# Nanobody design against a DUF86 domain-containing protein

The target was a DUF86 domain-containing protein from unclassified Halobacteriales.

Target sequence: MTDRTVAAEKLRLVDQYTDELREMRDVPRDEYLADVMRQRAVERSFMNAIQACIDIAEHVRATEGLAPDGTSKEAVEALGDAGIVSAETESRLIEAVGFRNVLAHRYGSIDHDVVYDLLHEDVAWLERFKREVARWLAE

Starting nanobody, numbered sequentially along the chain: EVQLQASGGGLVQAGGSLRLSCAASRSISDFMANGWYRQAPGKQRELVASIFDDGVLEYPDSVKGRFAISRDNAENTVYLQMNSLKPEDTAVYYCNTYSLDDGSFWGQGTQVTVSS

Predicted structure:
Amino acid sequence: MTDRTVAAEKLRLVDQYTDELREMRDVPRDEYLADVMRQRAVERSFMNAIQACIDIAEHVRATEGLAPDGTSKEAVEALGDAGIVSAETESRLIEAVGFRNVLAHRYGSIDHDVVYDLLHEDVAWLERFKREVARWLAE
Amino acid sequence: EVQLQASGGGLVQAGGSLRLSCAASRSISDFMANGWYRQAPGKQRELVASIFDDGVLEYPDSVKGRFAISRDNAENTVYLQMNSLKPEDTAVYYCNTYSLDDGSFWGQGTQVTVSS
Repeated sequence: MTDRTVAAEKLRLVDQYTDELREMRDVPRDEYLADVMRQRAVERSFMNAIQACIDIAEHVRATEGLAPDGTSKEAVEALGDAGIVSAETESRLIEAVGFRNVLAHRYGSIDHDVVYDLLHEDVAWLERFKREVARWLAE
Repeated sequence: EVQLQASGGGLVQAGGSLRLSCAASRSISDFMANGWYRQAPGKQRELVASIFDDGVLEYPDSVKGRFAISRDNAENTVYLQMNSLKPEDTAVYYCNTYSLDDGSFWGQGTQVTVSS
């Protein structure tokens, strides 16, 4: 509550990486599947956007005294419990924590068809997260 | 620093309309969010409308369909059109802005009183 500058700085990163994802999605699936450089850039932007959201959740949990220090999932749940993010956004961010872990740890082969689907369907929740946090910061 | 001037409040009969204005001291096109809130005596302040930089509008159920937020970037002004007013809409109405660079700024309130 007393210092929301860190949350705002991380929200700027969410905004930036979400814009990058929107710019990179305007390609046919066959072209995406053949373009290793684009695949890597998309994966990096997803990982960075999701990490910025997690960082916001962990920071806000700590500074607002919402829950004991714990897992990233628990920090996201604390935001939802406090009404800072909607239940829909909470649920999607919890799923995204798992996806970010896959990207960060390079577990096996990444399924580029799935990433392409997420690129075209899943960016909307990042926009919603941004709006919900911005509304909270505005208050 | 951003200065906001809210105006347009007053006394109106139930079923009537009012249009609130919030003039900003500088360009509103840079703001990530603009909002209208209200606070009745003895109640917590509550959101009644938001408009975001991506054009998304948000309203709580209590005013959805009756209130409309808009902005005019050329005039640096955010509006709240309030239709079909009810006595329970009586409150002080505040506008605010949020940007990542400047943070949150609030206007002074404007009183809206809806008589039955």

Every structure and outcome here was computed, and none was measured in an assay.

## The CDR1 and CDR3 loops

With M32I+L100F, computed binding went up. In CDR3, Leu100 had packed on target Ala8, Leu11 and Arg12, whereas Phe100 covered Leu11, Arg12 and Asp15. In CDR1, Met32 had rested against target Lys130 and Ala134, which Ile32 only grazed. A broad ring may suit the surface around target Leu11, but the two effects could not be separated. This mutant became the current lead.

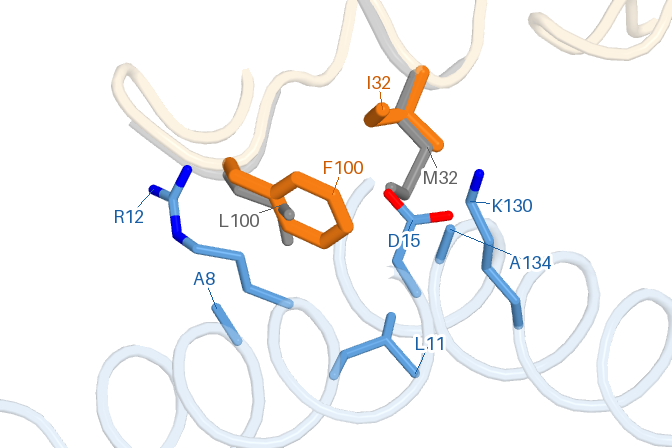
M32I+L100F near target Leu11, Arg12, Asp15, Lys130 and Ala134, with old side chains gray, new ones orange and target residues blue. In every panel, a dashed line is a polar contact in that particular model; the text goes by what most predictions agree on, which may be fewer bonds.

F100M was predicted to be strongly deleterious. Phe100 had lain across target Leu11, Arg12 and Asp15, but with methionine the binder had no reliable placement. Both side chains are hydrophobic, so shape and rigidity probably mattered too.

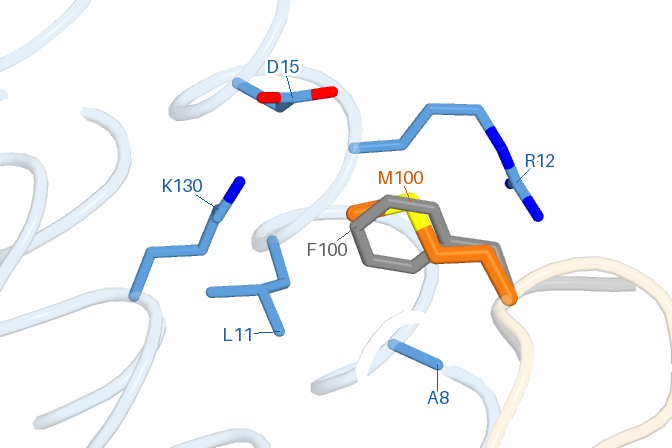
F100M beside target Leu11, Arg12 and Asp15.

The modelled interface deteriorated sharply with S104M. Ser104 in CDR3 had packed on target Ala138 and hydrogen-bonded to its backbone, and the mutant could not be docked with confidence. Methionine lacks the hydroxyl and may have been too long for so close an approach.

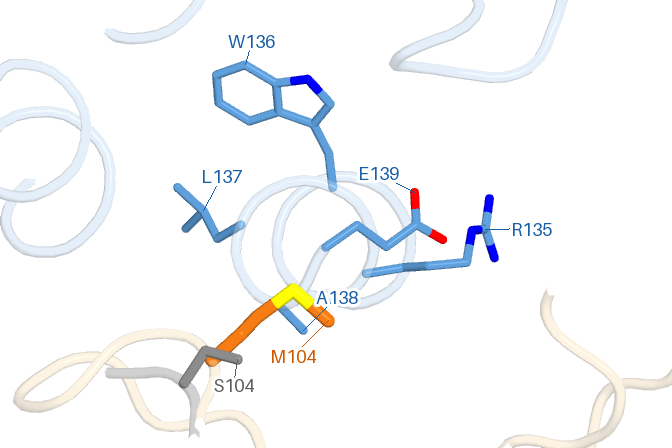
S104M laid onto the earlier pose, near target Leu137, Ala138 and Glu139.

## CDR2 and the charged contacts

F52L was expected to be a much weaker binder. Phe52 in CDR2 had packed on target Arg131, and leucine left the binding mode uncertain. An aromatic ring offers arginine a flat, electron-rich face that an aliphatic side chain cannot reproduce.

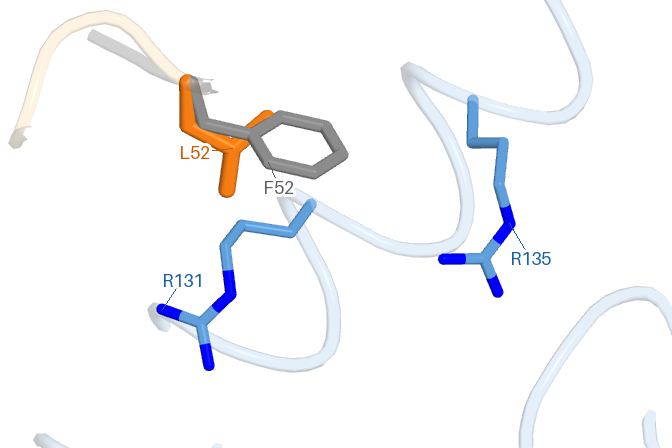
F52L laid onto the earlier pose, beside target Arg131 and Arg135.

Computed binding went down with D54N. Asp54 in CDR2 had formed a salt bridge with target Arg131, despite the nearby negative charge of target Glu127. The mutant took a different pose, in which Asn54 only brushed target Arg44. Since asparagine is similar in size but uncharged, the salt bridge probably outweighed the repulsion and helped orient the binder.

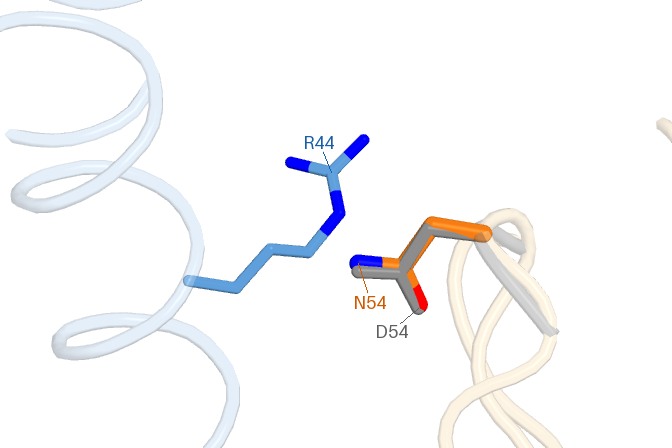
D54N near target Arg44, with the old binder laid onto the new pose.

The CDR3 mutant Y98N+D101K was predicted to be highly deleterious. Tyr98 had packed on target Leu137 and Ala138, and Asp101 had paired with target Arg12. No dependable complex emerged after one edit removed a hydrophobic surface and the other put a positive charge where the arginine's partner had been. Either could have been responsible.

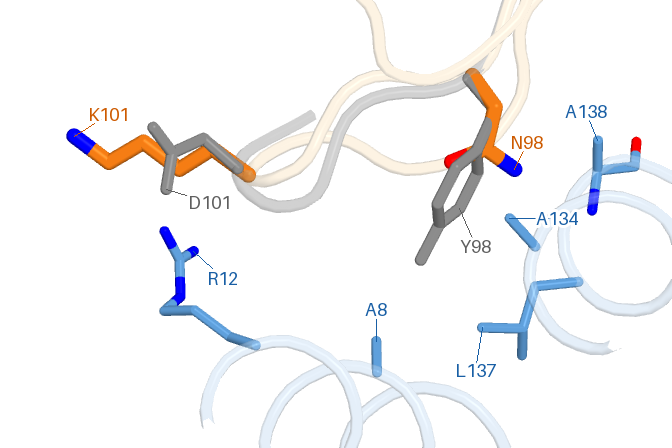
Y98N+D101K laid onto the earlier pose, near target Arg12, Leu137 and Ala138.

With I32A+F100L, the modelled interface deteriorated. Ala32 lost the light contact that Ile32 had made with target Lys130 and Ala134, while Leu100 kept target Leu11 and Arg12 but no longer reached Asp15. New packing between the binder's Phe52 and target Arg135 did not compensate. The result was consistent with a preference for Phe100, although both positions had shrunk together.

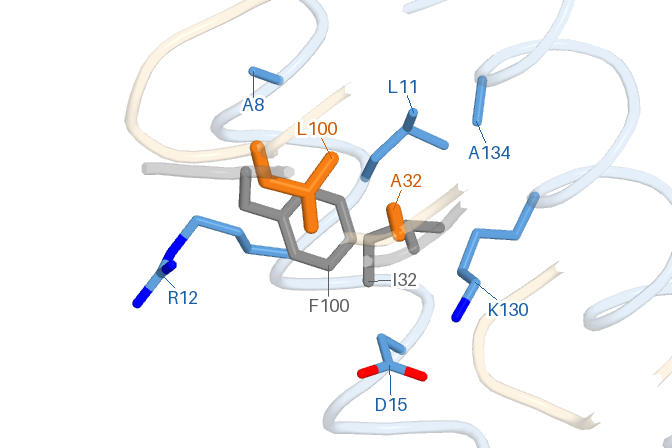
I32A+F100L near target Leu11, Arg12, Asp15, Lys130 and Ala134.

Computed binding fell steeply with D53W. Asp53 in CDR2 had formed a salt bridge with target Lys130, and the tryptophan mutant found no convincing pose. Lost charge, added bulk or both could explain this.

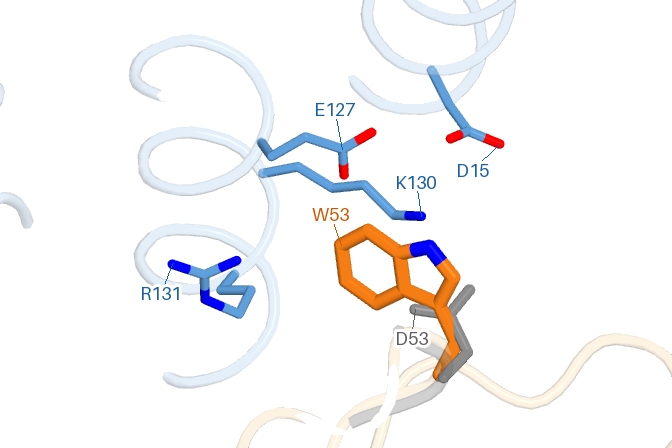
D53W laid onto the earlier pose, among target Asp15, Glu127, Lys130 and Arg131.

D54Y was expected to bind far more weakly. It removed the carboxylate that had paired with target Arg131, and the binder's position became uncertain. Neither an amide nor an aromatic ring had replaced Asp54 successfully, which suggested that its negative charge was important.

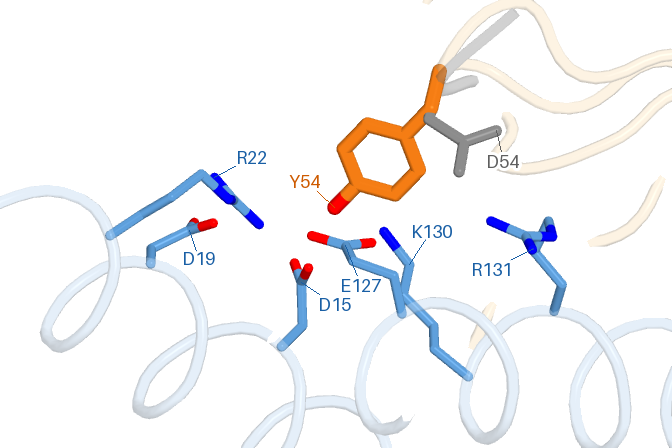
D54Y laid onto the earlier pose, near target Glu127, Lys130 and Arg131.

The modelled interface deteriorated greatly with F52I+D101S. The edits removed the ring on target Arg131 and the charge paired with target Arg12, leaving no trustworthy pose. Since Leu52 alone had been as disruptive, Ile52 might have been enough, and the cost of Ser101 remained unknown. Mutants 2 to 10 were all set aside, so the current lead was still M32I+L100F.

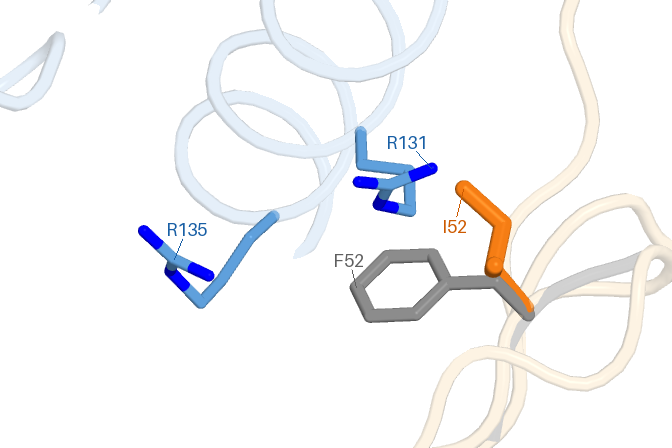
F52I, one edit of the pair, laid onto the earlier pose beside target Arg131 and Arg135.

## Around the target's C-terminal end

Y98F was predicted to be beneficial. Tyr98 had packed on target Leu137 and Ala138, and Phe98 extended this contact to target Ala8 and Ala134. Elsewhere, the binder's Phe52 gained packing on target Arg135, and its framework Trp106 on target Glu139. Removing the hydroxyl probably suited a patch made entirely of nonpolar side chains. The edit was carried into the current lead.

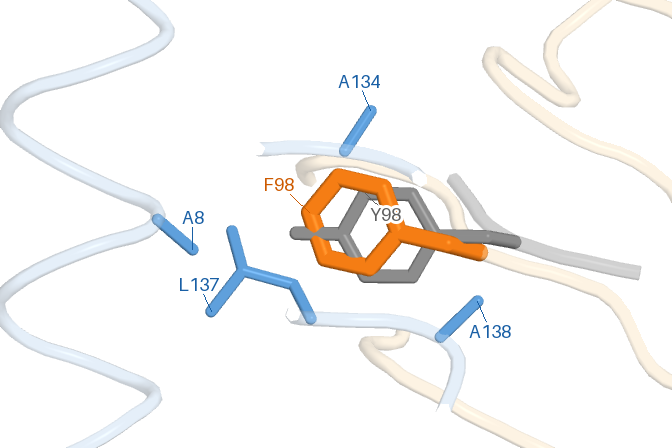
Y98F against target Ala8, Ala134, Leu137 and Ala138.

Computed binding dropped a long way with S50L+F100L. Ser50 in CDR2 had lightly touched target Arg135, and Phe100 had covered target Leu11, Arg12 and Asp15. The mutant had no well-defined placement and was discarded. Earlier designs with Leu100 had still docked, so crowding by Leu50 was a plausible contributor, though it was never tested alone.

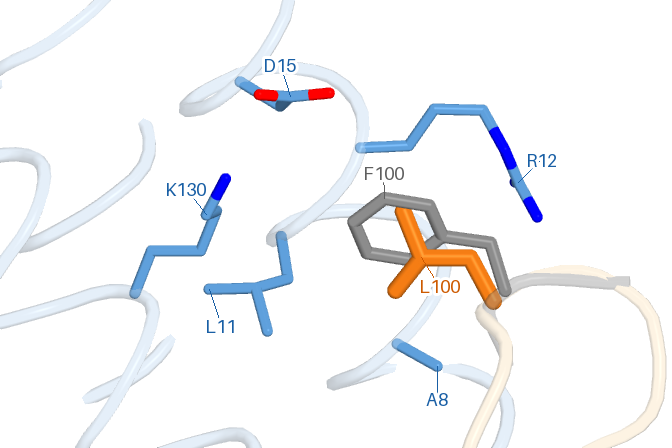
F100L, one edit of the pair, near target Leu11, Arg12 and Asp15.

The modelled interface improved with F52Y. Phe52 had packed on target Arg131 and Arg135, whereas Tyr52 kept the first contact and hydrogen-bonded to the second. Target Arg135 lost a salt bridge with the binder's Glu58, but gained hydrogen bonds to the binder's Tyr37 and Asn34 backbone, along with packing from Leu47. The added hydroxyl appeared to help settle this arginine into a polar network while the ring was preserved. Tyr52 joined the current lead.

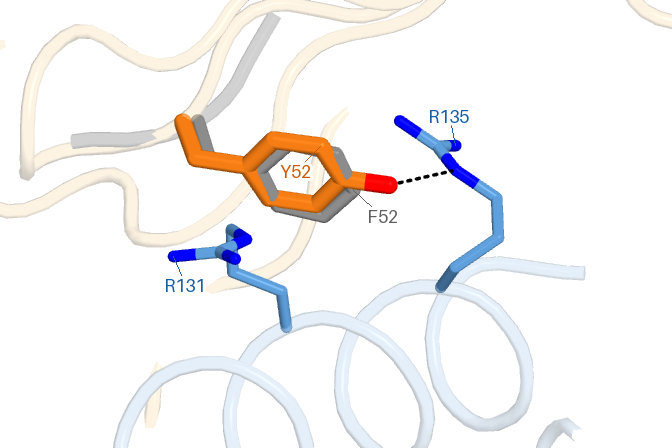
F52Y beside target Arg131 and Arg135.

F98V was predicted to be roughly neutral. Val98 retained target Ala134, Leu137 and Ala138 but lost Ala8. The binder's Asp30 gained a salt bridge with target Arg12, and its Ile32 packed on target Ala134. Against this, the binder's Asp53 came near the like charge of target Glu127, Asn34 and Tyr37 lost their hydrogen bonds to target Arg135, and Tyr37 lost another to target Glu139. Position 98 therefore seemed to need nonpolar character more than a ring. The current lead kept Phe98.

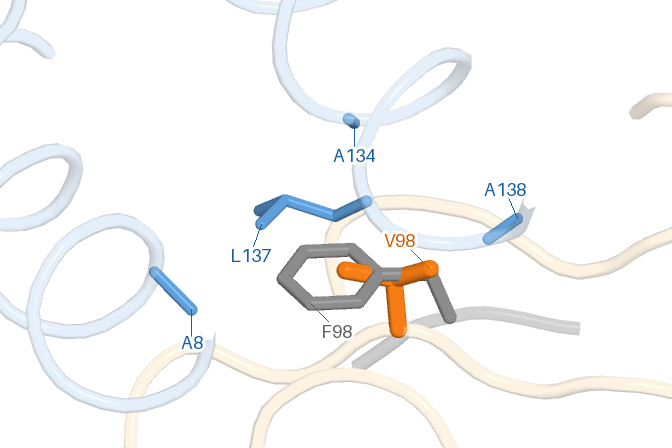
F98V near target Ala8, Ala134, Leu137 and Ala138.

Computed binding was essentially unchanged by S50G+S104T. Ser50 had by then formed a hydrogen bond to target Arg135, which Gly50 only skimmed, but that arginine gained packing from the binder's Tyr52 and a salt bridge with its Glu58. Thr104 still packed on target Ala138, while the backbone hydrogen bond moved from that residue to target Leu137. Unlike methionine, threonine remains small and carries a hydroxyl, which may explain the tolerance. Neither edit was kept.

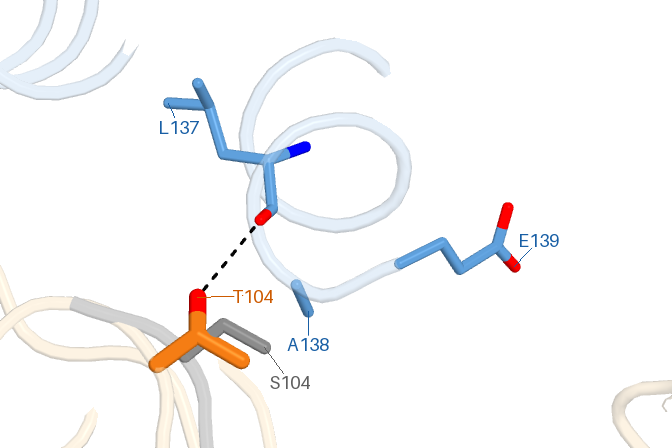
S104T, one edit of the pair, beside target Leu137, Ala138 and Glu139.

## What the predictions favor

The best design was mutant 13, carrying M32I+F52Y+Y98F+L100F. It had a confidently modelled interface and was expected to be a much stronger binder than the starting nanobody.

Final sequence: EVQLQASGGGLVQAGGSLRLSCAASRSISDFIANGWYRQAPGKQRELVASIYDDGVLEYPDSVKGRFAISRDNAENTVYLQMNSLKPEDTAVYYCNTFSFDDGSFWGQGTQVTVSS

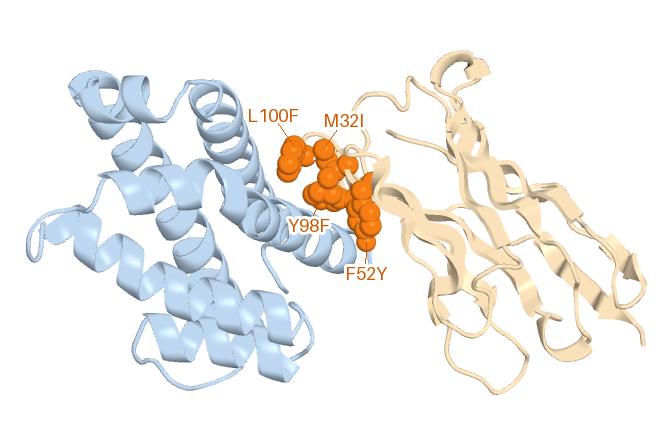
The final complex, with the target pale blue, the binder pale orange and side chains that differ from the start shown as orange spheres.

The predictions favored a binder with three main packing positions. Position 52 preferred an aromatic ring against target Arg131, ideally tyrosine, which also bonded to target Arg135. Position 98 suited a nonpolar side chain, phenylalanine or valine, on target Ala134, Leu137 and Ala138. Position 100 did best with phenylalanine across target Leu11, Arg12 and Asp15.

Around these, the binder's Asp53, Asp54 and Asp101 paired with target Lys130, Arg131 and Arg12, respectively. The evidence for needing the charge was clearest at position 54, while position 101 was only ever changed alongside another edit. The binder's Asn34, Tyr37, Ser50 and Asn96 supplied further hydrogen bonds to target Arg135, and a small hydroxyl-bearing residue at position 104 suited the target backbone near Ala138. Ile32 made no steady contact in the final model, and its own benefit was never established.

The predictions argued against giving up the acidic residues, replacing the ring at position 52 or 100 with an aliphatic side chain, and adding bulk at position 104 or, less certainly, position 50.